# Tuning an antibody Fv against a DUF7079 domain-containing protein

The starting design is an antibody Fv sitting across a mostly helical face of a DUF7079 domain-containing protein from Gammaproteobacteria. All structures and binding outcomes here come from computer prediction, and none has been measured experimentally.

Target sequence: MPPVDEWRVALWRALSELFLDTEPDTLTFDYVARVVLESGYRPEQVRQVLWAELYPVLAANLASVAGEWAGWSDAWLLEHIRPASEPARQGGHGSTAREIRRCWAEIAARLPTGFS

Starting design: VH: DVQLQESGPSLVKPSQTLSLTCSVTGDSISSRYWSWIRKFPGNRLEYMGYVYYSGSAYYNPSLKSRISITRDTSKNQYYLDLNSVTTEDTATYYCANFAGTYWGQGTLVTVSA VL: DIVLTQSPATLSVTPGNSVSLSCRASQSIRNLLHWYQQKSHESPRLLIKYANQLVSGIPSRFRGRGRGTRFRLSINSVETEDFGMYFCQQVSVFSMTFGGGTKLEIK

Modelled complex:
Amino acid sequence: MPPVDEWRVALWRALSELFLDTEPDTLTFDYVARVVLESGYRPEQVRQVLWAELYPVLAANLASVAGEWAGWSDAWLLEHIRPASEPARQGGHGSTAREIRRCWAEIAARLPTGFS
Amino acid sequence: DVQLQESGPSLVKPSQTLSLTCSVTGDSISSRYWSWIRKFPGNRLEYMGYVYYSGSAYYNPSLKSRISITRDTSKNQYYLDLNSVTTEDTATYYCANFAGTYWGQGTLVTVSA
Amino acid sequence: DIVLTQSPATLSVTPGNSVSLSCRASQSIRNLLHWYQQKSHESPRLLIKYANQLVSGIPSRFRGRGRGTRFRLSINSVETEDFGMYFCQQVSVFSMTFGGGTKLEIK
């Protein structure tokens, strides 16, 4: 079992905000961008966390009428999210993936070049 | 264990450039983002800016025309240059990681004629 | 610009008593607020990140709370090593500002 460092958990916590059944705002994008910078993760690593680790587990929440709107605890994330064992892939197609790409574009605009 | 240490002159004349070095041990500077913060007399703190491994930097808008933060990954060091200093730039200067969990000891720089 | 107003400027306390320090933001900053301690002749020490997340190694007598514009740092049963300056910091990728500080001193 690969170790899960505190920065990966911080990224899971922050990026999971994009999957809540509420529309993220500028302060949410500021928060996520801040955590990305604190983590020291490279752009490809962050994209892998978003698309390979979080998206497969959390994407259904955006498609749900009664999805999660208050957030996931660290304990829940540690139990249900796994570090990626495969090369990162781009997200899927459809409205959920488009919304996540839109949110990511907002976050990347707050970050140094290379995060898009 | 990560340690940061500021070095540079303690006295700078007005209109000169204040130049400081932060030496980092216990971690590679290419793995994190690195900051400069200063504390004025009277206990006011000001965030000056940060640099990341590619050399790109963010600067506090109040300092934008005067400040440069750079790094040298081969020496595991990053640097502060503050141009055209005045007595109002007298402060204790700190280097720190971006997250704020590791700080140097601070170095007092006095700007005086 | 976001202004952080800390109150009181100075707080005198007898060790063993509990205190609460205030930080108010001029506009909502969600939970984007950190708390630092700085003792005489020492560097700042991060205590609380994102309003309420206790940093590893910081004693549990420190507790942060708040969201939006109003934030508090509580110290339960103040110890002699707790005296010094306390700063709140608004944290964003585009703006990072500190409050003016609260001096915690022995009564």
């Amino acid at each position: 079992m690969p170790p899960v460092d505190e920065w990966r958990v911080a990224l899971w916590r922050a990026l999971s905000e994009l999957f809540l059944d509420t529309e993220p705002d500028t302060l949410t994008f500021d928060y996520v961008a801040r955590v990305v910078l604190e983590s020291g993760y490279r752009p490809e690593q962050v994209r892998q966390v978003l698309w390979a680790e979080l998206y497969p587990v959390l994407a259904a929440n955006l498609a749900s009428v009664a999805g999660e709107w208050a957030g996931w605890s660290d304990a829940w994330l540690l139990e249900h999210i796994r570090p990626a064992s495969e090369p990162a892939r781009q997200g899927g197609h459809g409205s959920t993936a488009r919304e996540i790409r839109r949110c990511w574009a907002e976050i990347a605009a707050r970050l140094p070049t290379g995060f898009s | 264990d990560v340690q940061l240490q500021e070095s540079g002159p303690s006295l700078v004349k007005p209109s000169q450039t204040l130049s400081l070095t932060c030496s980092v041990t216990g971690d590679s500077i290419s793995s994190r983002y690195w900051s400069w913060i200063r504390k004025f007399p009277g206990n006011r703190l000001e965030y000056m800016g940060y640099v990341y491994y590619s050399g790109s930097a963010y600067y506090n808008p109040s300092l934008k025309s005067r400040i440069s933060i750079t790094r040298d990954t081969s020496k595991n060091q990053y640097y502060l240059d503050l141009n055209s200093v005045t007595t109002e730039d007298t402060a204790t200067y700190y280097c720190a990681n971006f997250a704020g969990t590791y700080w140097g000891q601070g170095t007092l720089v006095t700007v005086s004629a | 610009d976001i202004v952080l107003t800390q109150s009181p400027a100075t707080l005198s306390v007898t060790p063993g008593n509990s205190v609460s320090l205030s930080c108010r933001a001029s506009q909502s900053i969600r939970n984007l607020l950190h708390w630092y301690q700085q003792k005489s002749h020492e560097s700042p020490r991060l205590l609380i990140k994102y309003a309420n997340q206790l940093v590893s190694g910081i004693p549990s007598r420190f507790r942060g709370r708040g969201r939006g514009t109003r934030f508090r740092l509580s110290i339960n049963s103040v110890e002699t090593e707790d005296f010094g300056m306390y700063f709140c910091q608004q944290v964003s990728v585009f703006s990072m500002t500190f409050g003016g500080g609260t001096k915690l001193e022995i009564k």

Residues marked HC (heavy chain) or LC (light chain) belong to the binder, and unmarked ones belong to the target. Numbering runs sequentially along each chain.

The HC CDR3 and LC loops meet the target helix carrying Tyr31, Arg34, Leu37 and Glu38. On one flank, LC Arg30 pairs with Glu17. On the other, the HC loops reach Trp7, Arg42 and Pro112. Each candidate is built on and compared with the best design so far, called the reference.

## 1. HC Arg32 to Phe, LC Leu32 to Tyr

HC Arg32 lies against Trp7 and hydrogen bonds to the Ser39 backbone, while LC Leu32 rests on Tyr31. Predicted affinity falls sharply, and the Fv cannot be placed reliably. Phe cannot supply that hydrogen bond, and Tyr may be too large for the leucine's space, but either substitution could be responsible.

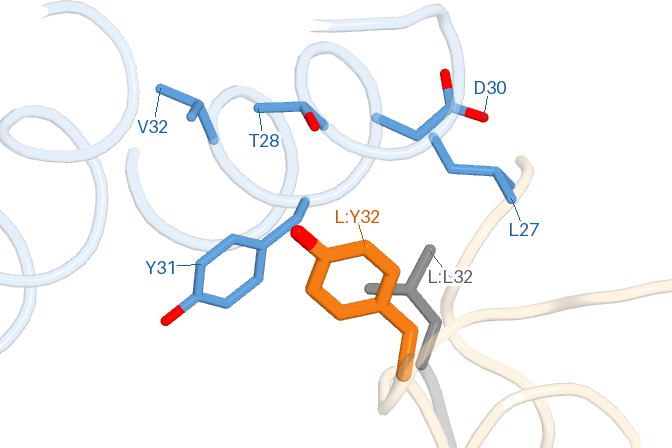
LC Leu32 to Tyr, overlaid on the reference pose near target Leu27, Asp30 and Tyr31, with the old side chain gray, the new one orange and target residues blue. These views use one predicted model apiece and draw its polar contacts as dashes; only those that persist from model to model count as bonds in the text.

## 2. HC Arg32 to Thr, LC Arg30 to Ile

HC Arg32 again gives up its place by Trp7 and Ser39. LC Arg30 forms a salt bridge with Glu17 and lies along Leu27 and Tyr31. This candidate is a poorer predicted binder.

HC Thr32 only grazes Leu37, Glu38 and Gly40, and LC Ile30 keeps just Leu27. The backbone hydrogen bond from HC Phe98 to Arg34 also disappears. Lost polar contacts probably account for the drop.

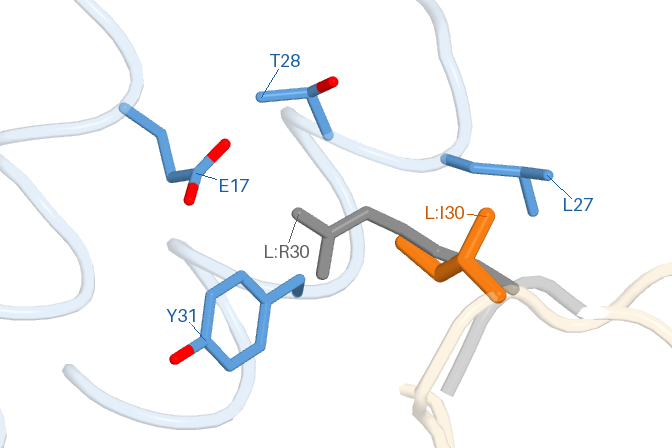
LC Arg30 to Ile, shown with target Glu17, Leu27 and Tyr31.

## 3. HC Ser30 to Thr, LC Arg30 to Val

HC Ser30 brushes Arg42, and LC Arg30 is the partner of Glu17. The result is a much poorer predicted binder with no dependable pose. Ser to Thr is a mild change, so the likelier culprit is valine's inability to form the salt bridge.

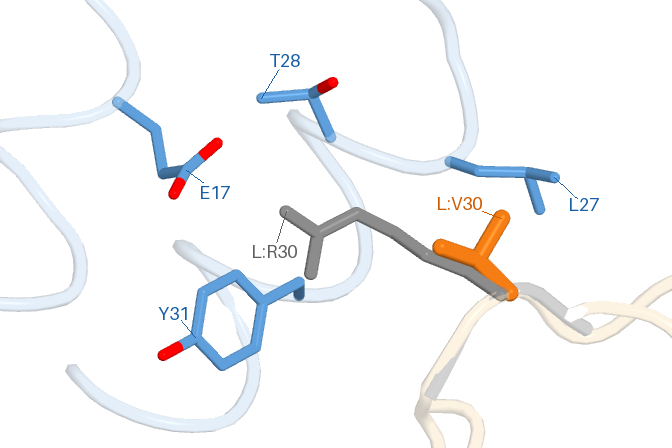
LC Arg30 to Val, shown with target Glu17, Leu27 and Tyr31.

## 4. HC Tyr53 to Ala, LC Tyr50 to Val, LC Ser92 to Arg

HC Tyr53 packs against and hydrogen bonds to Arg42. LC Tyr50 covers Tyr31, Arg34, Val35 and Glu38, hydrogen bonding to the last, and LC Ser92 just reaches Arg34. Predicted affinity falls steeply.

No clear binding mode emerges. Removing both tyrosines sacrifices broad surfaces and their hydroxyls, and the new arginine may repel Arg34.

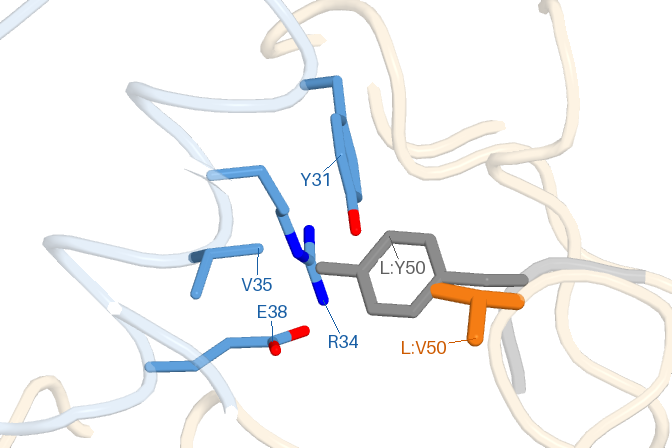
LC Tyr50 to Val, overlaid on the reference pose beside target Tyr31, Arg34, Val35 and Glu38.

## 5. HC Ser31 to Leu, HC Phe98 to Trp, HC Ala99 to His

HC Ser31 skims Gly40. In CDR3, HC Phe98 nestles against Arg34, Leu37 and Glu38, and HC Ala99 touches Glu38. This is a far poorer predicted binder, and its placement is uncertain. Every substitution adds bulk, so crowding against the central helix is a plausible cause.

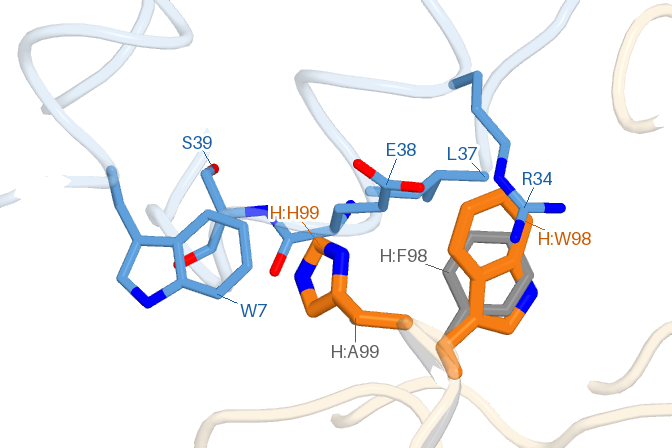
HC Phe98 to Trp and HC Ala99 to His, overlaid on the reference pose near target Trp7, Arg34, Leu37 and Glu38.

## 6. HC Arg32 to Ile, LC Leu32 to Tyr, LC Ser92 to Thr

The outgoing residues contact Trp7 and Ser39 (HC Arg32), Tyr31 (LC Leu32) and, faintly, Arg34 (LC Ser92). Predicted affinity falls a long way, with no trustworthy pose. As in candidate 1, HC Arg32 is lost while LC position 32 grows, so those effects remain entangled.

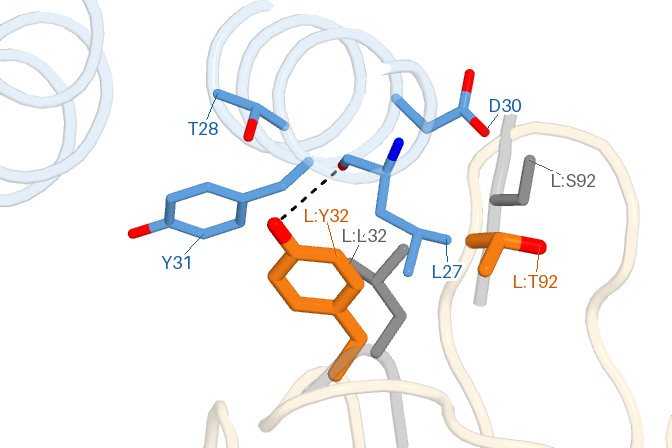
LC Leu32 to Tyr and LC Ser92 to Thr, shown with target Leu27, Asp30 and Tyr31.

## 7. HC Tyr50 to His, LC Leu32 to Lys, LC Tyr50 to His

HC Tyr50 lightly touches Leu37, while LC Leu32 and LC Tyr50 both lean on Tyr31, the latter also bonding to Glu38. The candidate is a much poorer predicted binder and finds no convincing position. Lysine probably suits the aromatic patch badly, and histidine has less reach than tyrosine.

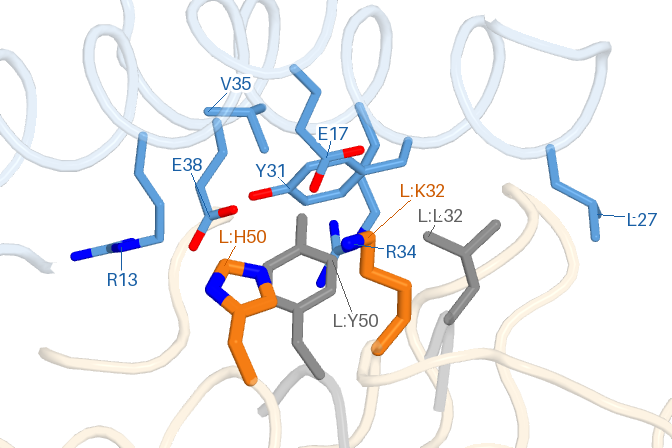
LC Tyr50 to His and LC Leu32 to Lys, shown with target Tyr31, Arg34, Val35 and Glu38.

## 8. HC Ser54 to Asp

HC Ser54, in CDR2, has no lasting contact with the target. Predicted affinity rises, and this candidate becomes the reference.

HC Asp54 only grazes Pro112, which hardly explains the gain. Longer-range attraction to target arginines such as Arg42 is possible, but no salt bridge appears.

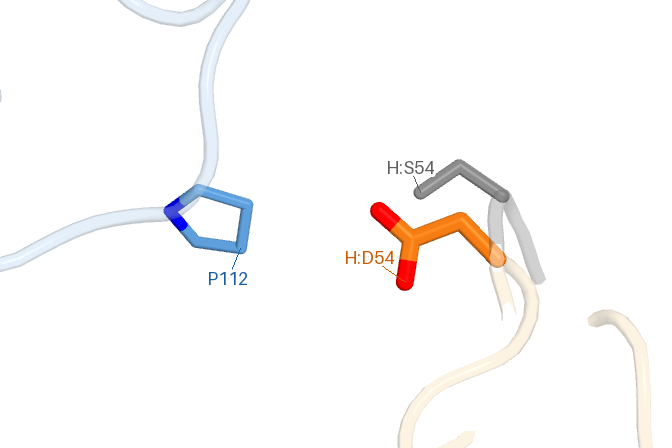
HC Ser54 to Asp, shown with target Pro112.

## 9. LC Met96 to Trp

LC Met96, in CDR3, makes glancing contact with Arg34. The substitution gives a poorer predicted binder.

LC Trp96 sits loosely by Arg34 and Leu37. Other residues gain packing on Asp30, Pro112 and Phe115, but HC Phe98 and LC Ser92 lose backbone hydrogen bonds to Arg34, and LC Gln53 leaves Arg13. In this setting the larger ring seems to shift the interface without seating well itself.

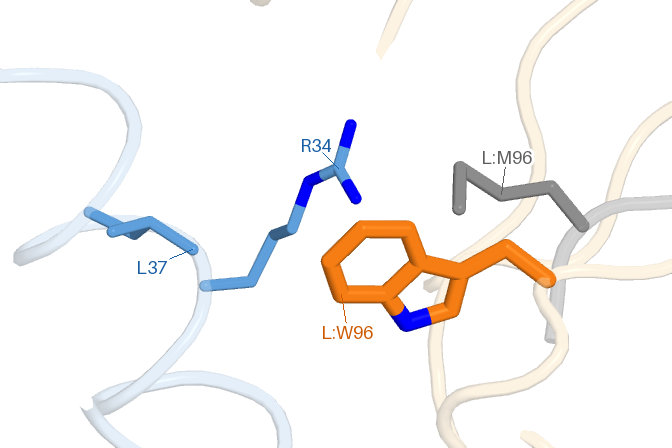
LC Met96 to Trp, shown with target Arg34 and Leu37.

## 10. HC Ser30 to Glu, HC Tyr52 to Ala

HC Ser30 is at the edge of Arg42, and HC Tyr52 rests on Pro112 in the reference. The pair makes a better predicted binder, and both substitutions are carried forward.

HC Glu30 makes a backbone hydrogen bond with Arg42. HC Ala52 has no steady contact in this model, but HC Tyr33 picks up Pro112, while LC Gln53 loses Arg13. An acid near Arg42 and extra room near Pro112 could each help.

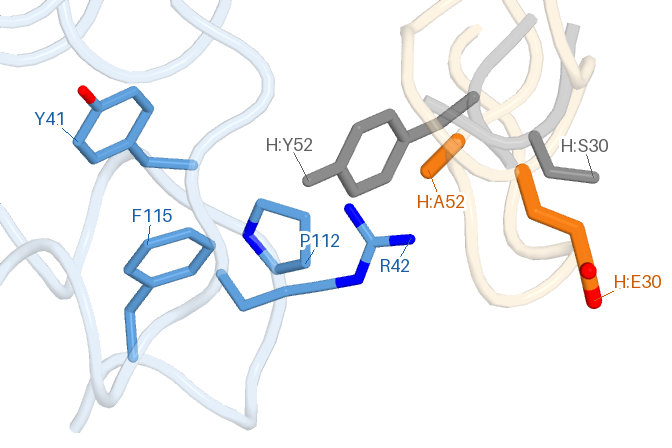
HC Tyr52 to Ala and HC Ser30 to Glu, shown with target Arg42, Pro112 and Phe115.

## 11. HC Phe98 to Glu, LC Arg30 to Lys, LC Tyr50 to Arg

HC Phe98 and LC Tyr50 cover the helix around Arg34 and Glu38, and LC Arg30 bridges to Glu17. Predicted affinity falls heavily.

Salt bridges do form, from HC Glu98 to Arg34 and from LC Arg50 to Glu38. However, LC Arg50 also approaches the like-charged Arg13, and LC Lys30 keeps its packing but misses Glu17. The new charge pairs apparently cannot repay these costs and the loss of the aromatic rings.

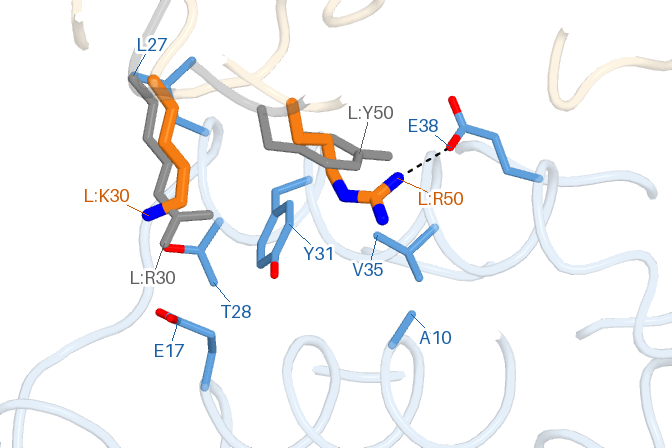
LC Tyr50 to Arg and LC Arg30 to Lys, shown with target Glu17, Tyr31, Val35 and Glu38.

## 12. LC Asn31 to His, LC Asn52 to Ser, LC Met96 to Trp

LC Asn31 brushes Tyr31, LC Asn52 has no regular target contact, and LC Met96 skims Arg34. Predicted affinity rises, so this candidate takes over as the reference.

LC His31 packs against Tyr31, LC Trp96 settles on Leu37, and LC Ser92 gains a hydrogen bond to Asp30. LC Ser52 stays clear of the target. These gains seem to outweigh LC Arg30 leaving Tyr31 and HC Tyr33 leaving Pro112. Since LC Trp96 alone hurt in candidate 9, its fit may depend on the accompanying substitutions or those from candidate 10.

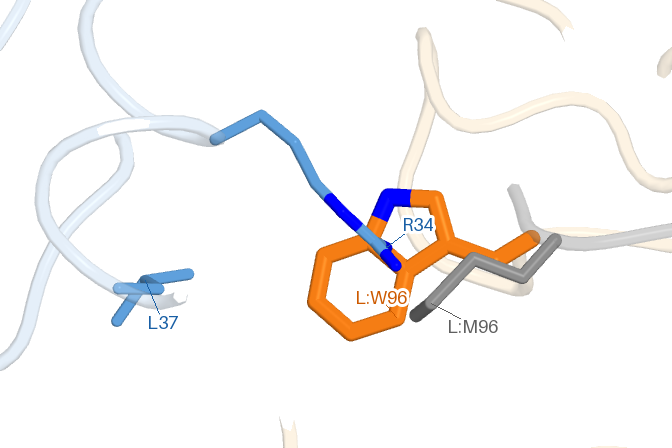
LC Met96 to Trp, shown with target Arg34 and Leu37.

## 13. HC Tyr33 to Asp, HC Tyr53 to Asp

HC Tyr33 now lies on Leu37 and Gly40, and HC Tyr53 on Arg42, Pro43 and Phe115. The outcome is a far poorer predicted binder without a settled pose. Even with Arg42 nearby, short charged side chains probably cannot replace rings covering this much nonpolar surface.

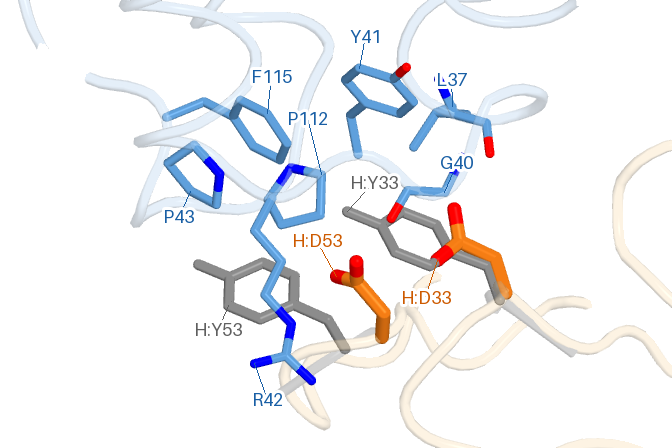
HC Tyr53 to Asp and HC Tyr33 to Asp, overlaid on the reference pose near target Leu37, Arg42, Pro43 and Phe115.

## 14. LC Arg30 to Glu, LC Leu32 to Arg

LC Arg30 holds Glu17 and touches Leu27, while LC Leu32 sits against Tyr31. Predicted affinity falls substantially.

LC Glu30 scarcely reaches Leu27. LC Arg32 contacts Leu27 and Tyr31 and hydrogen bonds to the Leu27 backbone, but LC Tyr50, LC Ser92 and LC Trp96 lose Arg34, Asp30 and Leu37 respectively. Reversing the charge opposite Glu17 is a likely cause, perhaps compounded by the long arginine displacing its neighbors.

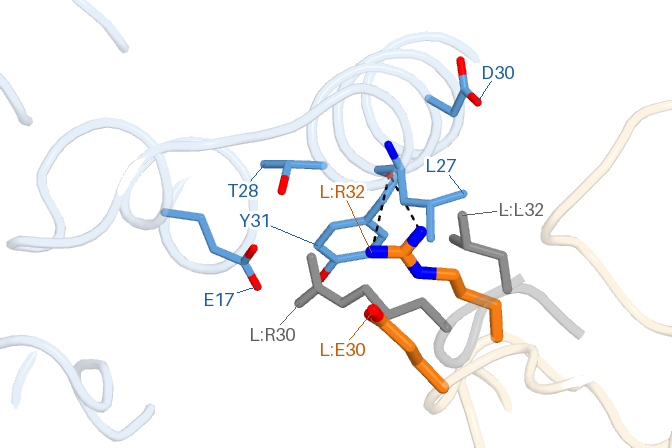
LC Leu32 to Arg and LC Arg30 to Glu, shown with target Glu17, Leu27 and Tyr31.

## 15. HC Tyr58 to Phe

HC Tyr58, in CDR2, leans on Pro112. Predicted affinity is essentially unchanged, and the reference stays. HC Phe58 keeps that contact, although LC Trp96 slips off Leu37. The hydroxyl appears dispensable.

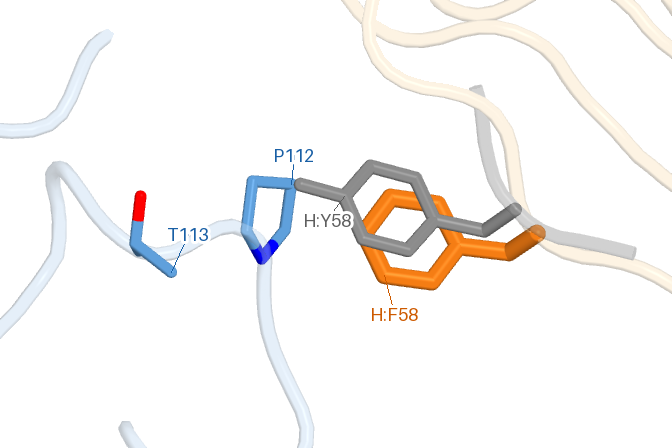
HC Tyr58 to Phe, shown with target Pro112 and Thr113.

## 16. HC Tyr58 to Leu

This substitution removes the ring that lies against Pro112. The candidate is about as good a predicted binder as the reference, which is retained.

HC Leu58 makes no steady contact. HC Ala52, which touches Pro112 in the current reference, loses it, and LC Ser92 lets go of Asp30. These contacts seem to contribute little.

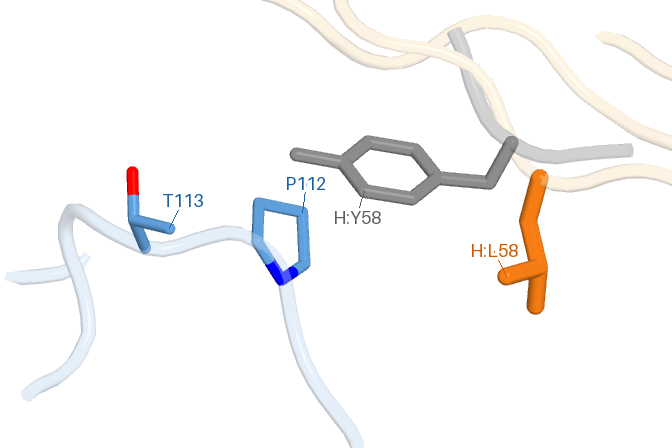
HC Tyr58 to Leu, shown with target Pro112 and Thr113.

## What this target wants from a binder

The best design is candidate 12, a far better predicted binder than the start, with a confidently modelled interface. It carries HC Glu30, Ala52 and Asp54, together with LC His31, Ser52 and Trp96.

Final design: VH: DVQLQESGPSLVKPSQTLSLTCSVTGDSIESRYWSWIRKFPGNRLEYMGYVAYDGSAYYNPSLKSRISITRDTSKNQYYLDLNSVTTEDTATYYCANFAGTYWGQGTLVTVSA VL: DIVLTQSPATLSVTPGNSVSLSCRASQSIRHLLHWYQQKSHESPRLLIKYASQLVSGIPSRFRGRGRGTRFRLSINSVETEDFGMYFCQQVSVFSWTFGGGTKLEIK

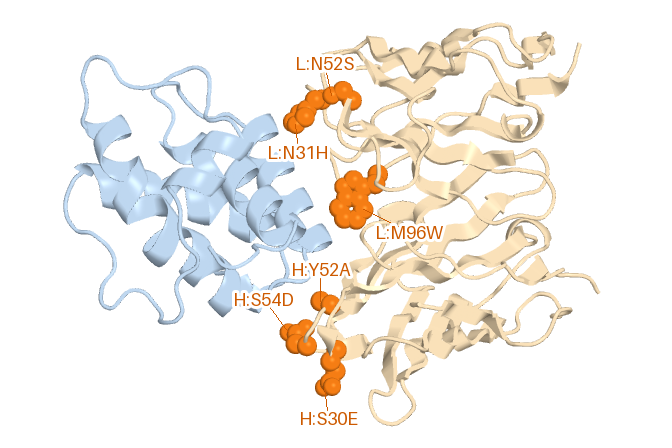
The whole final complex, with the target pale blue, the binder pale orange and side chains that differ from the start as orange spheres.

The predictions favor aromatic cover over the helix from Tyr31 to Glu38, supplied by LC Tyr50, HC Phe98 and HC Tyr33. Glu38 takes hydrogen bonds from LC Tyr50 and LC His34, and Tyr31 is met by LC Leu32 and LC His31. On the flanks, they favor LC Arg30 opposite Glu17 and HC Tyr53 across Arg42, Pro43 and Phe115. Most of these were changed only in combination, so their individual weights are uncertain.

The modelled gains include acidic residues at the rim, at HC positions 30 and 54. HC position 58 tolerates Phe or Leu, whereas LC Trp96 appears to depend on its surroundings.

The predictions argue against trading the central rings for charged or small side chains, enlarging HC positions 98 and 99 or LC position 32, and replacing LC Arg30, even with lysine. Keeping HC Arg32 is also the cautious choice, although it is not among the final design's main contacts.